# Fitting a minibinder to an aromatic patch

Exposed aromatic rings bordered by polar and charged side chains pose a double problem: a binder must shield the rings from water while leaving their neighbours with suitable partners. Here the target is a DnaA N-terminal domain-containing protein from Bacteria candidate phyla. All structures and binding effects below are computed, not measured.

Target: MNSEELWQAVLAQLQLSLSPASFTTWFKNTKISSLEKNTAIISVPNSFVKEWLEQKYTKTILKILHSLNEDIKEIRYEIKSVKKEEKSRETLLF

Starting binder: SNSEEEEEIEKRLRKEAKKLIKEIEKLFKKLMKIDDPEAMAELIFMIKFFKRLKKSDFSLAQKVIMYMALVAELEDMLEEAKEAQQ

Predicted structure:
Amino acid sequence: MNSEELWQAVLAQLQLSLSPASFTTWFKNTKISSLEKNTAIISVPNSFVKEWLEQKYTKTILKILHSLNEDIKEIRYEIKSVKKEEKSRETLLF
Amino acid sequence: SNSEEEEEIEKRLRKEAKKLIKEIEKLFKKLMKIDDPEAMAELIFMIKFFKRLKKSDFSLAQKVIMYMALVAELEDMLEEAKEAQQ
Repeated sequence: MNSEELWQAVLAQLQLSLSPASFTTWFKNTKISSLEKNTAIISVPNSFVKEWLEQKYTKTILKILHSLNEDIKEIRYEIKSVKKEEKSRETLLF
Repeated sequence: SNSEEEEEIEKRLRKEAKKLIKEIEKLFKKLMKIDDPEAMAELIFMIKFFKRLKKSDFSLAQKVIMYMALVAELEDMLEEAKEAQQ
């Protein structure tokens, strides 16, 4: 399973147990940005989502990730950085 | 007109936000009464998170969605606390 497939599987499981408002609030625009040896690094859109996932969802996410890939023992979070290609982003924001 | 619809949507969102804020504050008060030290640490996190959310630059619509998510979490915390007391 690649990182994109892995994250979609995590999201699918979480969506089954969460209200639409909660799922959208905490998991929209999230992804696995890298899979290192034993660590999945999760990209999140802002500091509010980072704090919430760190406090409320780390154990749940790690359980699901580990069930799908037993090498994953830890998760870490990073806030999505703004890319220098703003022209492309402005076009997508129509 | 689109302008009239936008004003009505904004007004409904402001009303919903006020309702959700009052509900969140009511749930905070109920949870404070439970007198459970482990729950108190989690409650302090939720209070600080809520205060930061209110001051944030999120749109009114985004705040309403996040307030709804906070209400759901606080209701779950309260239900768990009531079950523990039985």

The binder's second and third helices, with the loop between them, cover the target's Trp26, Phe48 and Trp52. Each design modifies the current lead, initially the starting binder.

## The two helices and their connecting loop

Should Ala69 to Tyr be avoided? Yes, predicted binding drops sharply. On helix 3, alanine rests against target Thr25 and Trp26. Tyrosine gains hydrogen bonds to the backbone of target Ala21 and Ser22 but loses Trp26, suggesting that a small side chain fits more snugly.

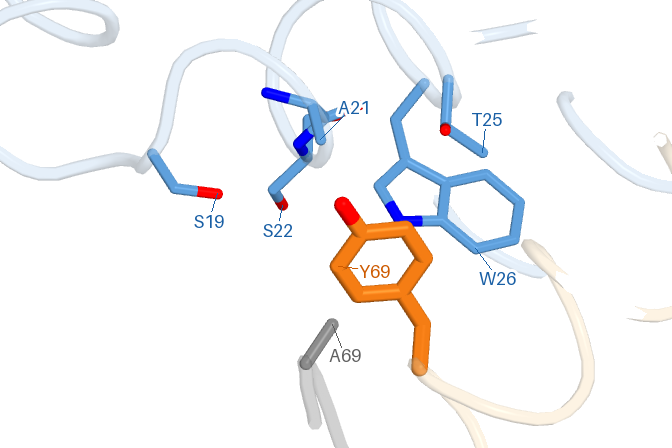
Ala69 to Tyr, with the old side chain gray, the new one orange, and target residues including Ala21, Ser22, Thr25 and Trp26 blue. These views use one predicted model apiece and draw its polar contacts as dashes; the text goes by what most predictions agree on, which may be fewer bonds.

Would combining Glu42 to Arg, Phe58 to Met and Met66 to Asn hurt the binder's grip? Yes, it is expected to weaken greatly, and no reliable bound arrangement emerges. Arginine may repel target Lys56, the glutamate's salt-bridge partner, while asparagine may suit target Trp26 and Phe48 poorly. The individual effects cannot be separated.

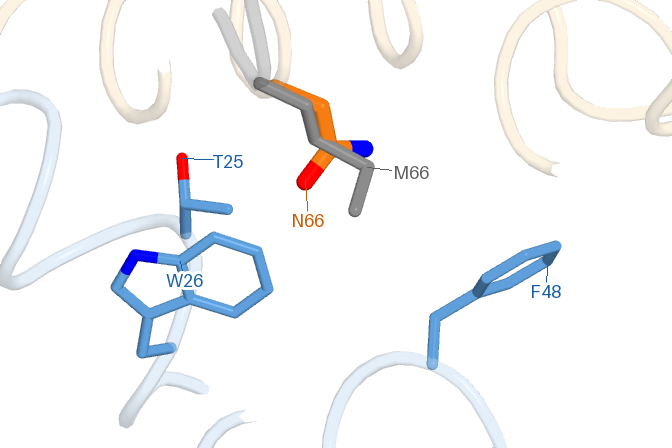
Met66 to Asn, with target Thr25, Trp26 and Phe48.

Should I expect Ser56 to Trp to boost binding? No, expect a decline. Both side chains touch target Phe48 from the binder's loop, so the large ring finds no new partner. The contacts leave the loss unexplained.

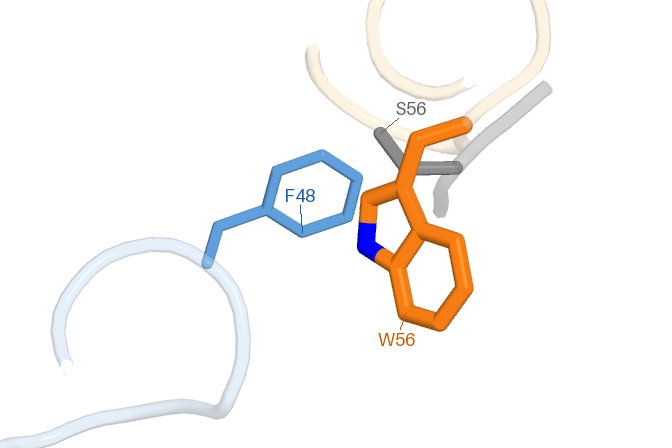
Ser56 to Trp beside target Phe48.

## Charged positions on and off the interface

Should the combination of Arg52 to Gln, Ser56 to Thr and Glu73 to Gln be avoided? Yes, modelled binding falls. All three positions keep their aromatic contacts, but the neutral glutamines give up salt bridges to target Glu51 and Lys56, respectively. Lost charge pairing is a plausible cause.

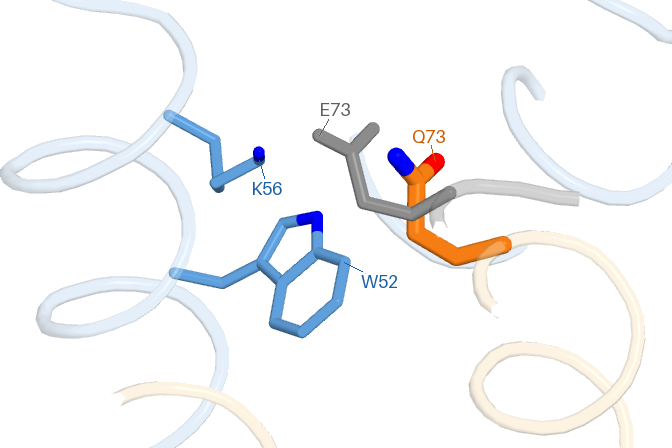
Glu73 to Gln, with target Trp52 and Lys56.

Would Arg52 to Tyr loosen the binder's hold? Yes, it is predicted to weaken binding. On helix 2, arginine both lies against target Phe48 and pairs with target Glu51. Tyrosine preserves only the ring contact, which suggests that the salt bridge matters.

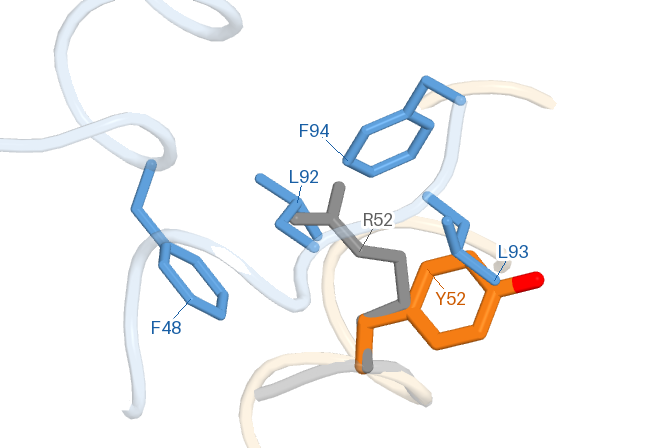
Arg52 to Tyr, with target Phe48, Leu92, Leu93 and Phe94, and the old binder overlaid on the new pose.

Should I expect Glu4 to Pro to strengthen binding? No, expect essentially no change. Neither residue makes lasting target contact from helix 1. Elsewhere, binder Glu73 trades its salt bridge with target Lys56 for a hydrogen bond to target Tyr57. The starting binder remains the current lead.

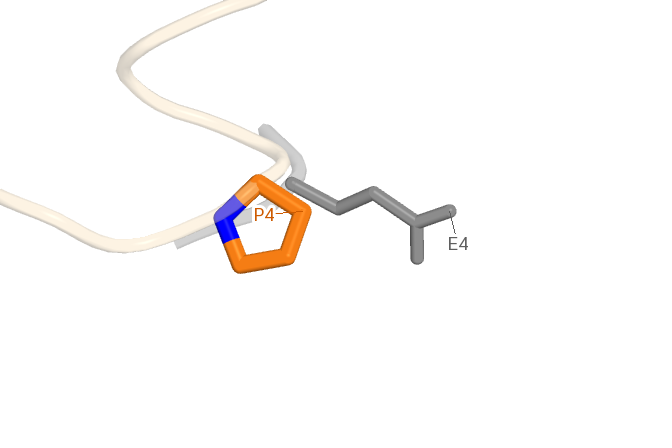
Glu4 to Pro, with the old binder overlaid on the new pose and no target residue near enough to show.

## The face over the aromatic rings

Should the combination of Phe58 to Leu, Met66 to Ile and Glu73 to Asp be avoided? No, it boosts predicted binding, and this design becomes the current lead. Leucine keeps the loop's contacts with target Asn46 and Phe48. Isoleucine retains target Trp26 but lets go of Thr25 and Phe48, while the shorter aspartate loses its salt bridge and only grazes the target.

Meanwhile, binder Phe49 reaches target Glu51, and binder Ile65 meets target Thr25. More compact side chains may let the helices settle better, though no single substitution can take the credit.

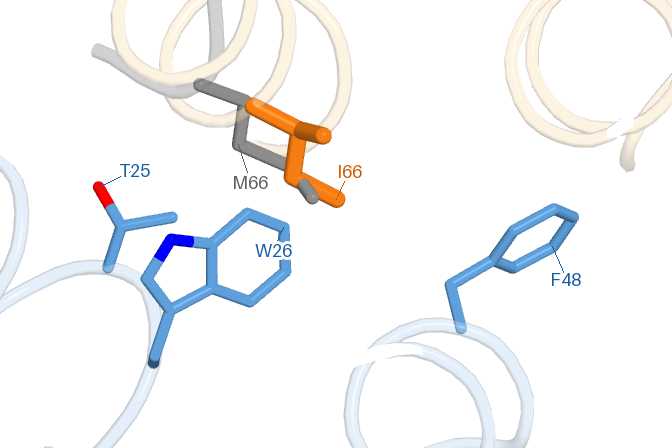
Met66 to Ile, with target Thr25, Trp26 and Phe48.

Would Phe49 to Lys, Arg52 to Gly and Asp73 to Tyr together hurt the grip? Yes, computed binding weakens severely, and the binder's placement becomes uncertain. In the current lead, Phe49 touches all three of the site's aromatic residues. A charge there, the loss of arginine's salt bridge and a flexible glycine within a helix could each contribute.

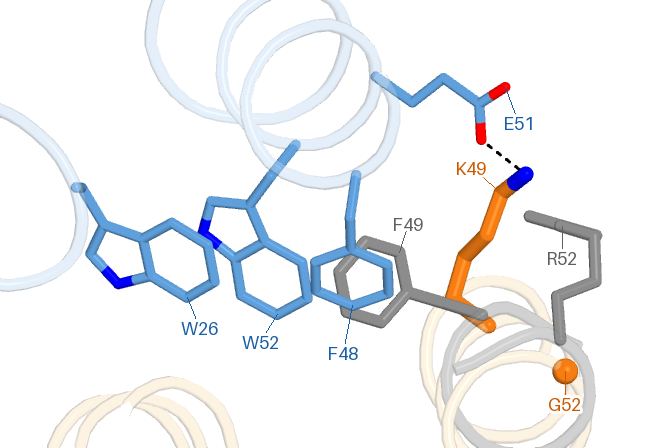
Phe49 to Lys and Arg52 to Gly, with target Trp26, Phe48, Glu51 and Trp52.

Should I expect a boost from Phe45 to Ile, Leu53 to Tyr and Leu58 to Trp? No, expect a steep decline, with no dependable model of the complex. Binder Phe45 ordinarily covers target Glu51, Trp52 and Gln55, and both leucines meet target Phe48. The design may uncover one area while crowding another.

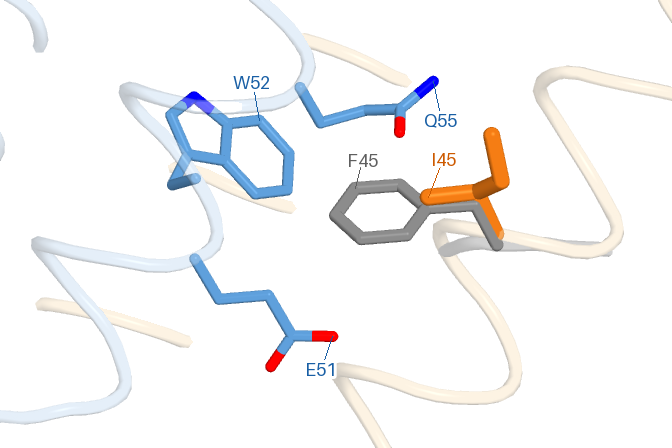
Phe45 to Ile, overlaid on the earlier pose, with target Glu51, Trp52 and Gln55.

Should a design with Phe45 to His, Phe49 to Lys and Asp73 to Ser be avoided? Yes, predicted binding plunges, and the new contacts cannot be assigned. Both phenylalanines that lie against target Trp52 give way to more polar residues, which probably erodes the hydrophobic core of the interface.

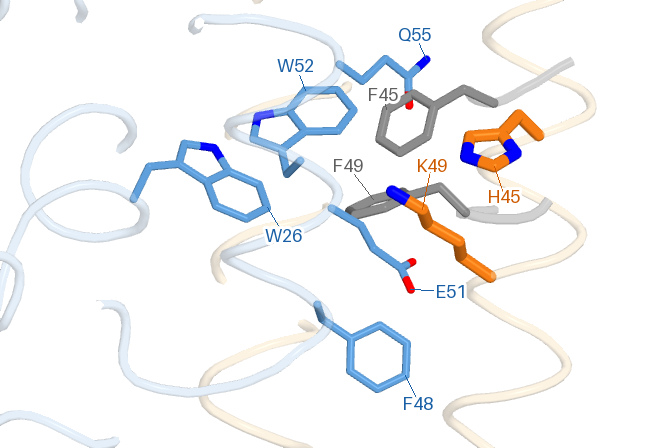
Phe49 to Lys and Phe45 to His, with target Trp26, Phe48, Glu51, Trp52 and Gln55.

Would Leu53 to Tyr alone hurt the binder's grip? Yes, modelled binding is far weaker. Like leucine, tyrosine touches target Phe48 from helix 2, but neighbouring binder Arg52 loses its contact with that ring. The extra bulk may disturb their shared packing.

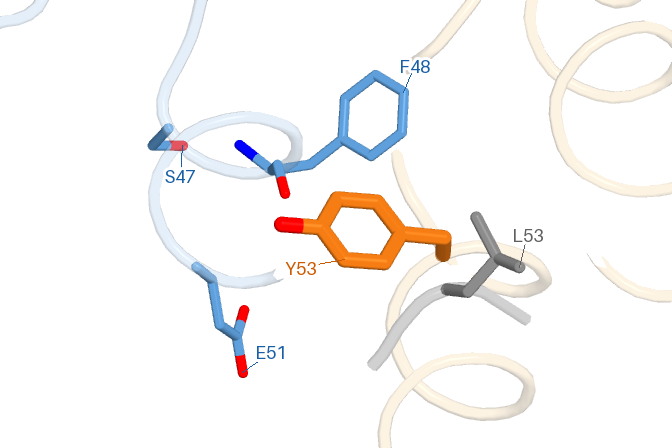
Leu53 to Tyr, with target Ser47, Phe48 and Glu51.

Should I expect Leu53 to Phe to improve binding? No, expect a decline, though a smaller one than with tyrosine. Again the new ring meets target Phe48 while binder Arg52 loses it. Bulk therefore seems costly in itself, and tyrosine's hydroxyl may add a further penalty.

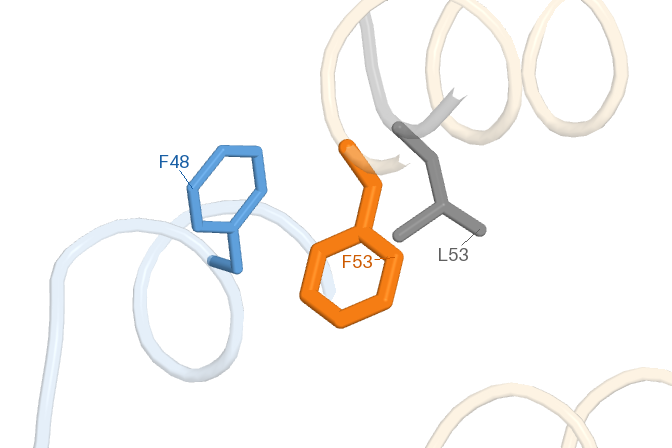
Leu53 to Phe beside target Phe48.

Should Phe49 to Ser be avoided? Yes, predicted binding drops steeply, leaving no trustworthy bound structure. Serine is too small to span target Trp26, Phe48, Glu51 and Trp52 as phenylalanine does. Because this substitution stands alone, it points to binder Phe49 as an anchor.

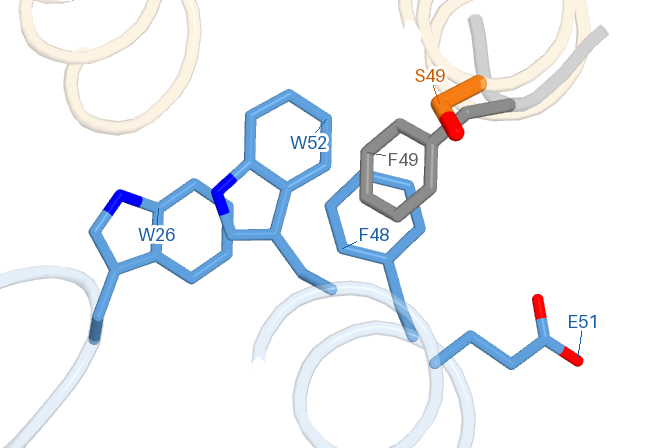
Phe49 to Ser, with target Trp26, Phe48, Glu51 and Trp52.

Would Ser56 to Asp weaken the grip? No, binding is expected to hold steady, and the current lead stays. Aspartate touches target Phe48 just as serine does. This loop position appears to tolerate a small charged residue better than a bulky tryptophan.

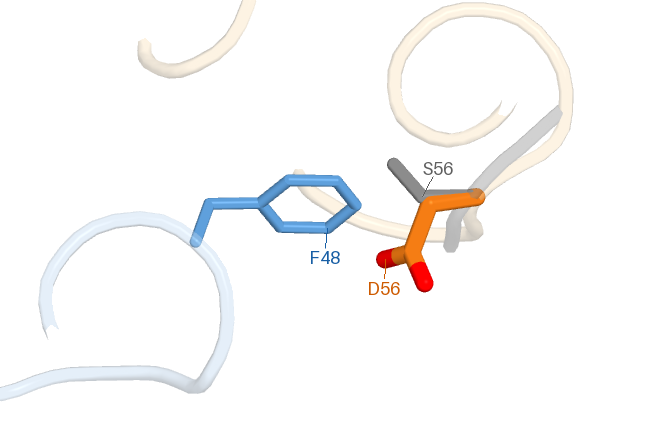
Ser56 to Asp beside target Phe48, with the old binder overlaid on the new pose.

Should I expect Phe45 to His, Arg52 to Asn and Ser56 to Met to help? No, expect a large loss, with no clear docking position. Asparagine cannot reproduce arginine's salt bridge to target Glu51, and histidine offers target Trp52 a more polar partner. Either may matter, as may the larger loop residue.

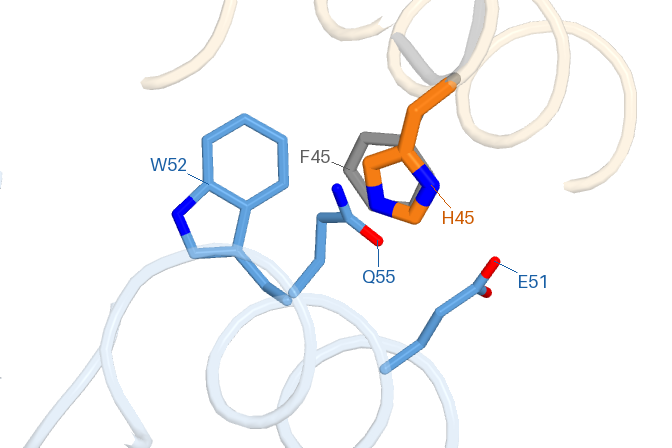
Phe45 to His, overlaid on the earlier pose, with target Glu51, Trp52 and Gln55.

## Helix 3 beside target Thr25 and Trp26

Should Ile66 to Ser be avoided? Yes, computed binding drops. Isoleucine rests on target Trp26, whereas serine merely brushes target Thr25. A new backbone hydrogen bond from binder Ile65 to that threonine apparently cannot repay the lost hydrophobic contact.

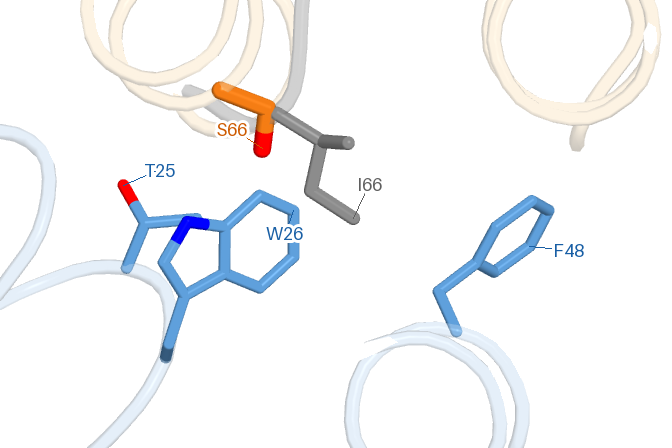
Ile66 to Ser, with target Thr25, Trp26 and Phe48.

Would Ile65 to Ser hurt the binder's grip? No, it is predicted to improve it, and the substitution is kept. Isoleucine simply leans on target Thr25, while serine hydrogen-bonds to it through both backbone and side chain. Binder Ile66 also gains contact with this threonine. A small polar partner seems to suit its hydroxyl.

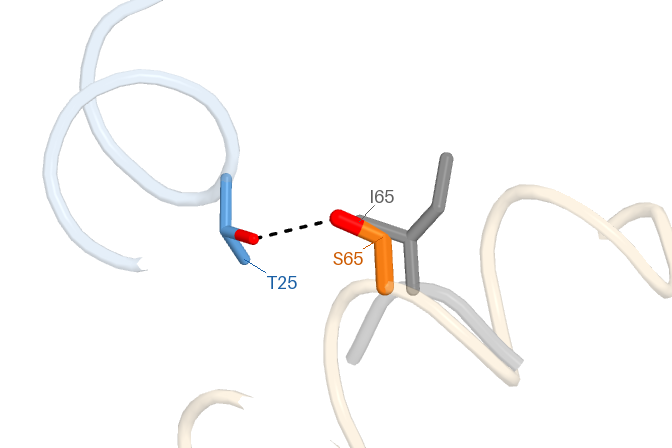
Ile65 to Ser beside target Thr25.

## The whole interface

The best design carries Phe58 to Leu, Ile65 to Ser, Met66 to Ile and Glu73 to Asp. It has a confidently modelled interface and is predicted to bind far better than the starting binder.

Final binder: SNSEEEEEIEKRLRKEAKKLIKEIEKLFKKLMKIDDPEAMAELIFMIKFFKRLKKSDLSLAQKVSIYMALVADLEDMLEEAKEAQQ

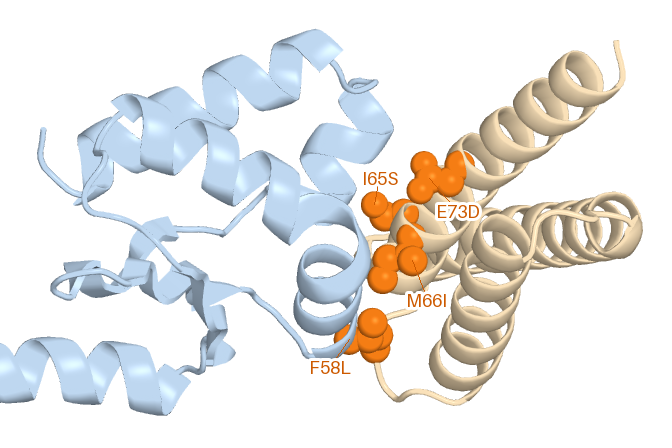
The final complex, with the target pale blue, the binder pale orange and the substituted side chains as orange spheres.

The predictions favor a hydrophobic centre over target Trp26, Phe48 and Trp52, built around binder Phe49, with leucine at 53, a nonpolar residue at 66 and a small one at 69. Binder Phe45, Met46, Leu58 and Leu70 complete the cover, although none is tested alone.

At the edges, they favor binder Arg52 paired with target Glu51 and binder Ser65 hydrogen-bonded to target Thr25. Binder Glu42 keeps its salt bridge to target Lys56, while the one from position 73 appears dispensable. They disfavor bulky rings at binder positions 53, 56 and 69, polar replacements at 49 and 66, and losing the positive charge at 52.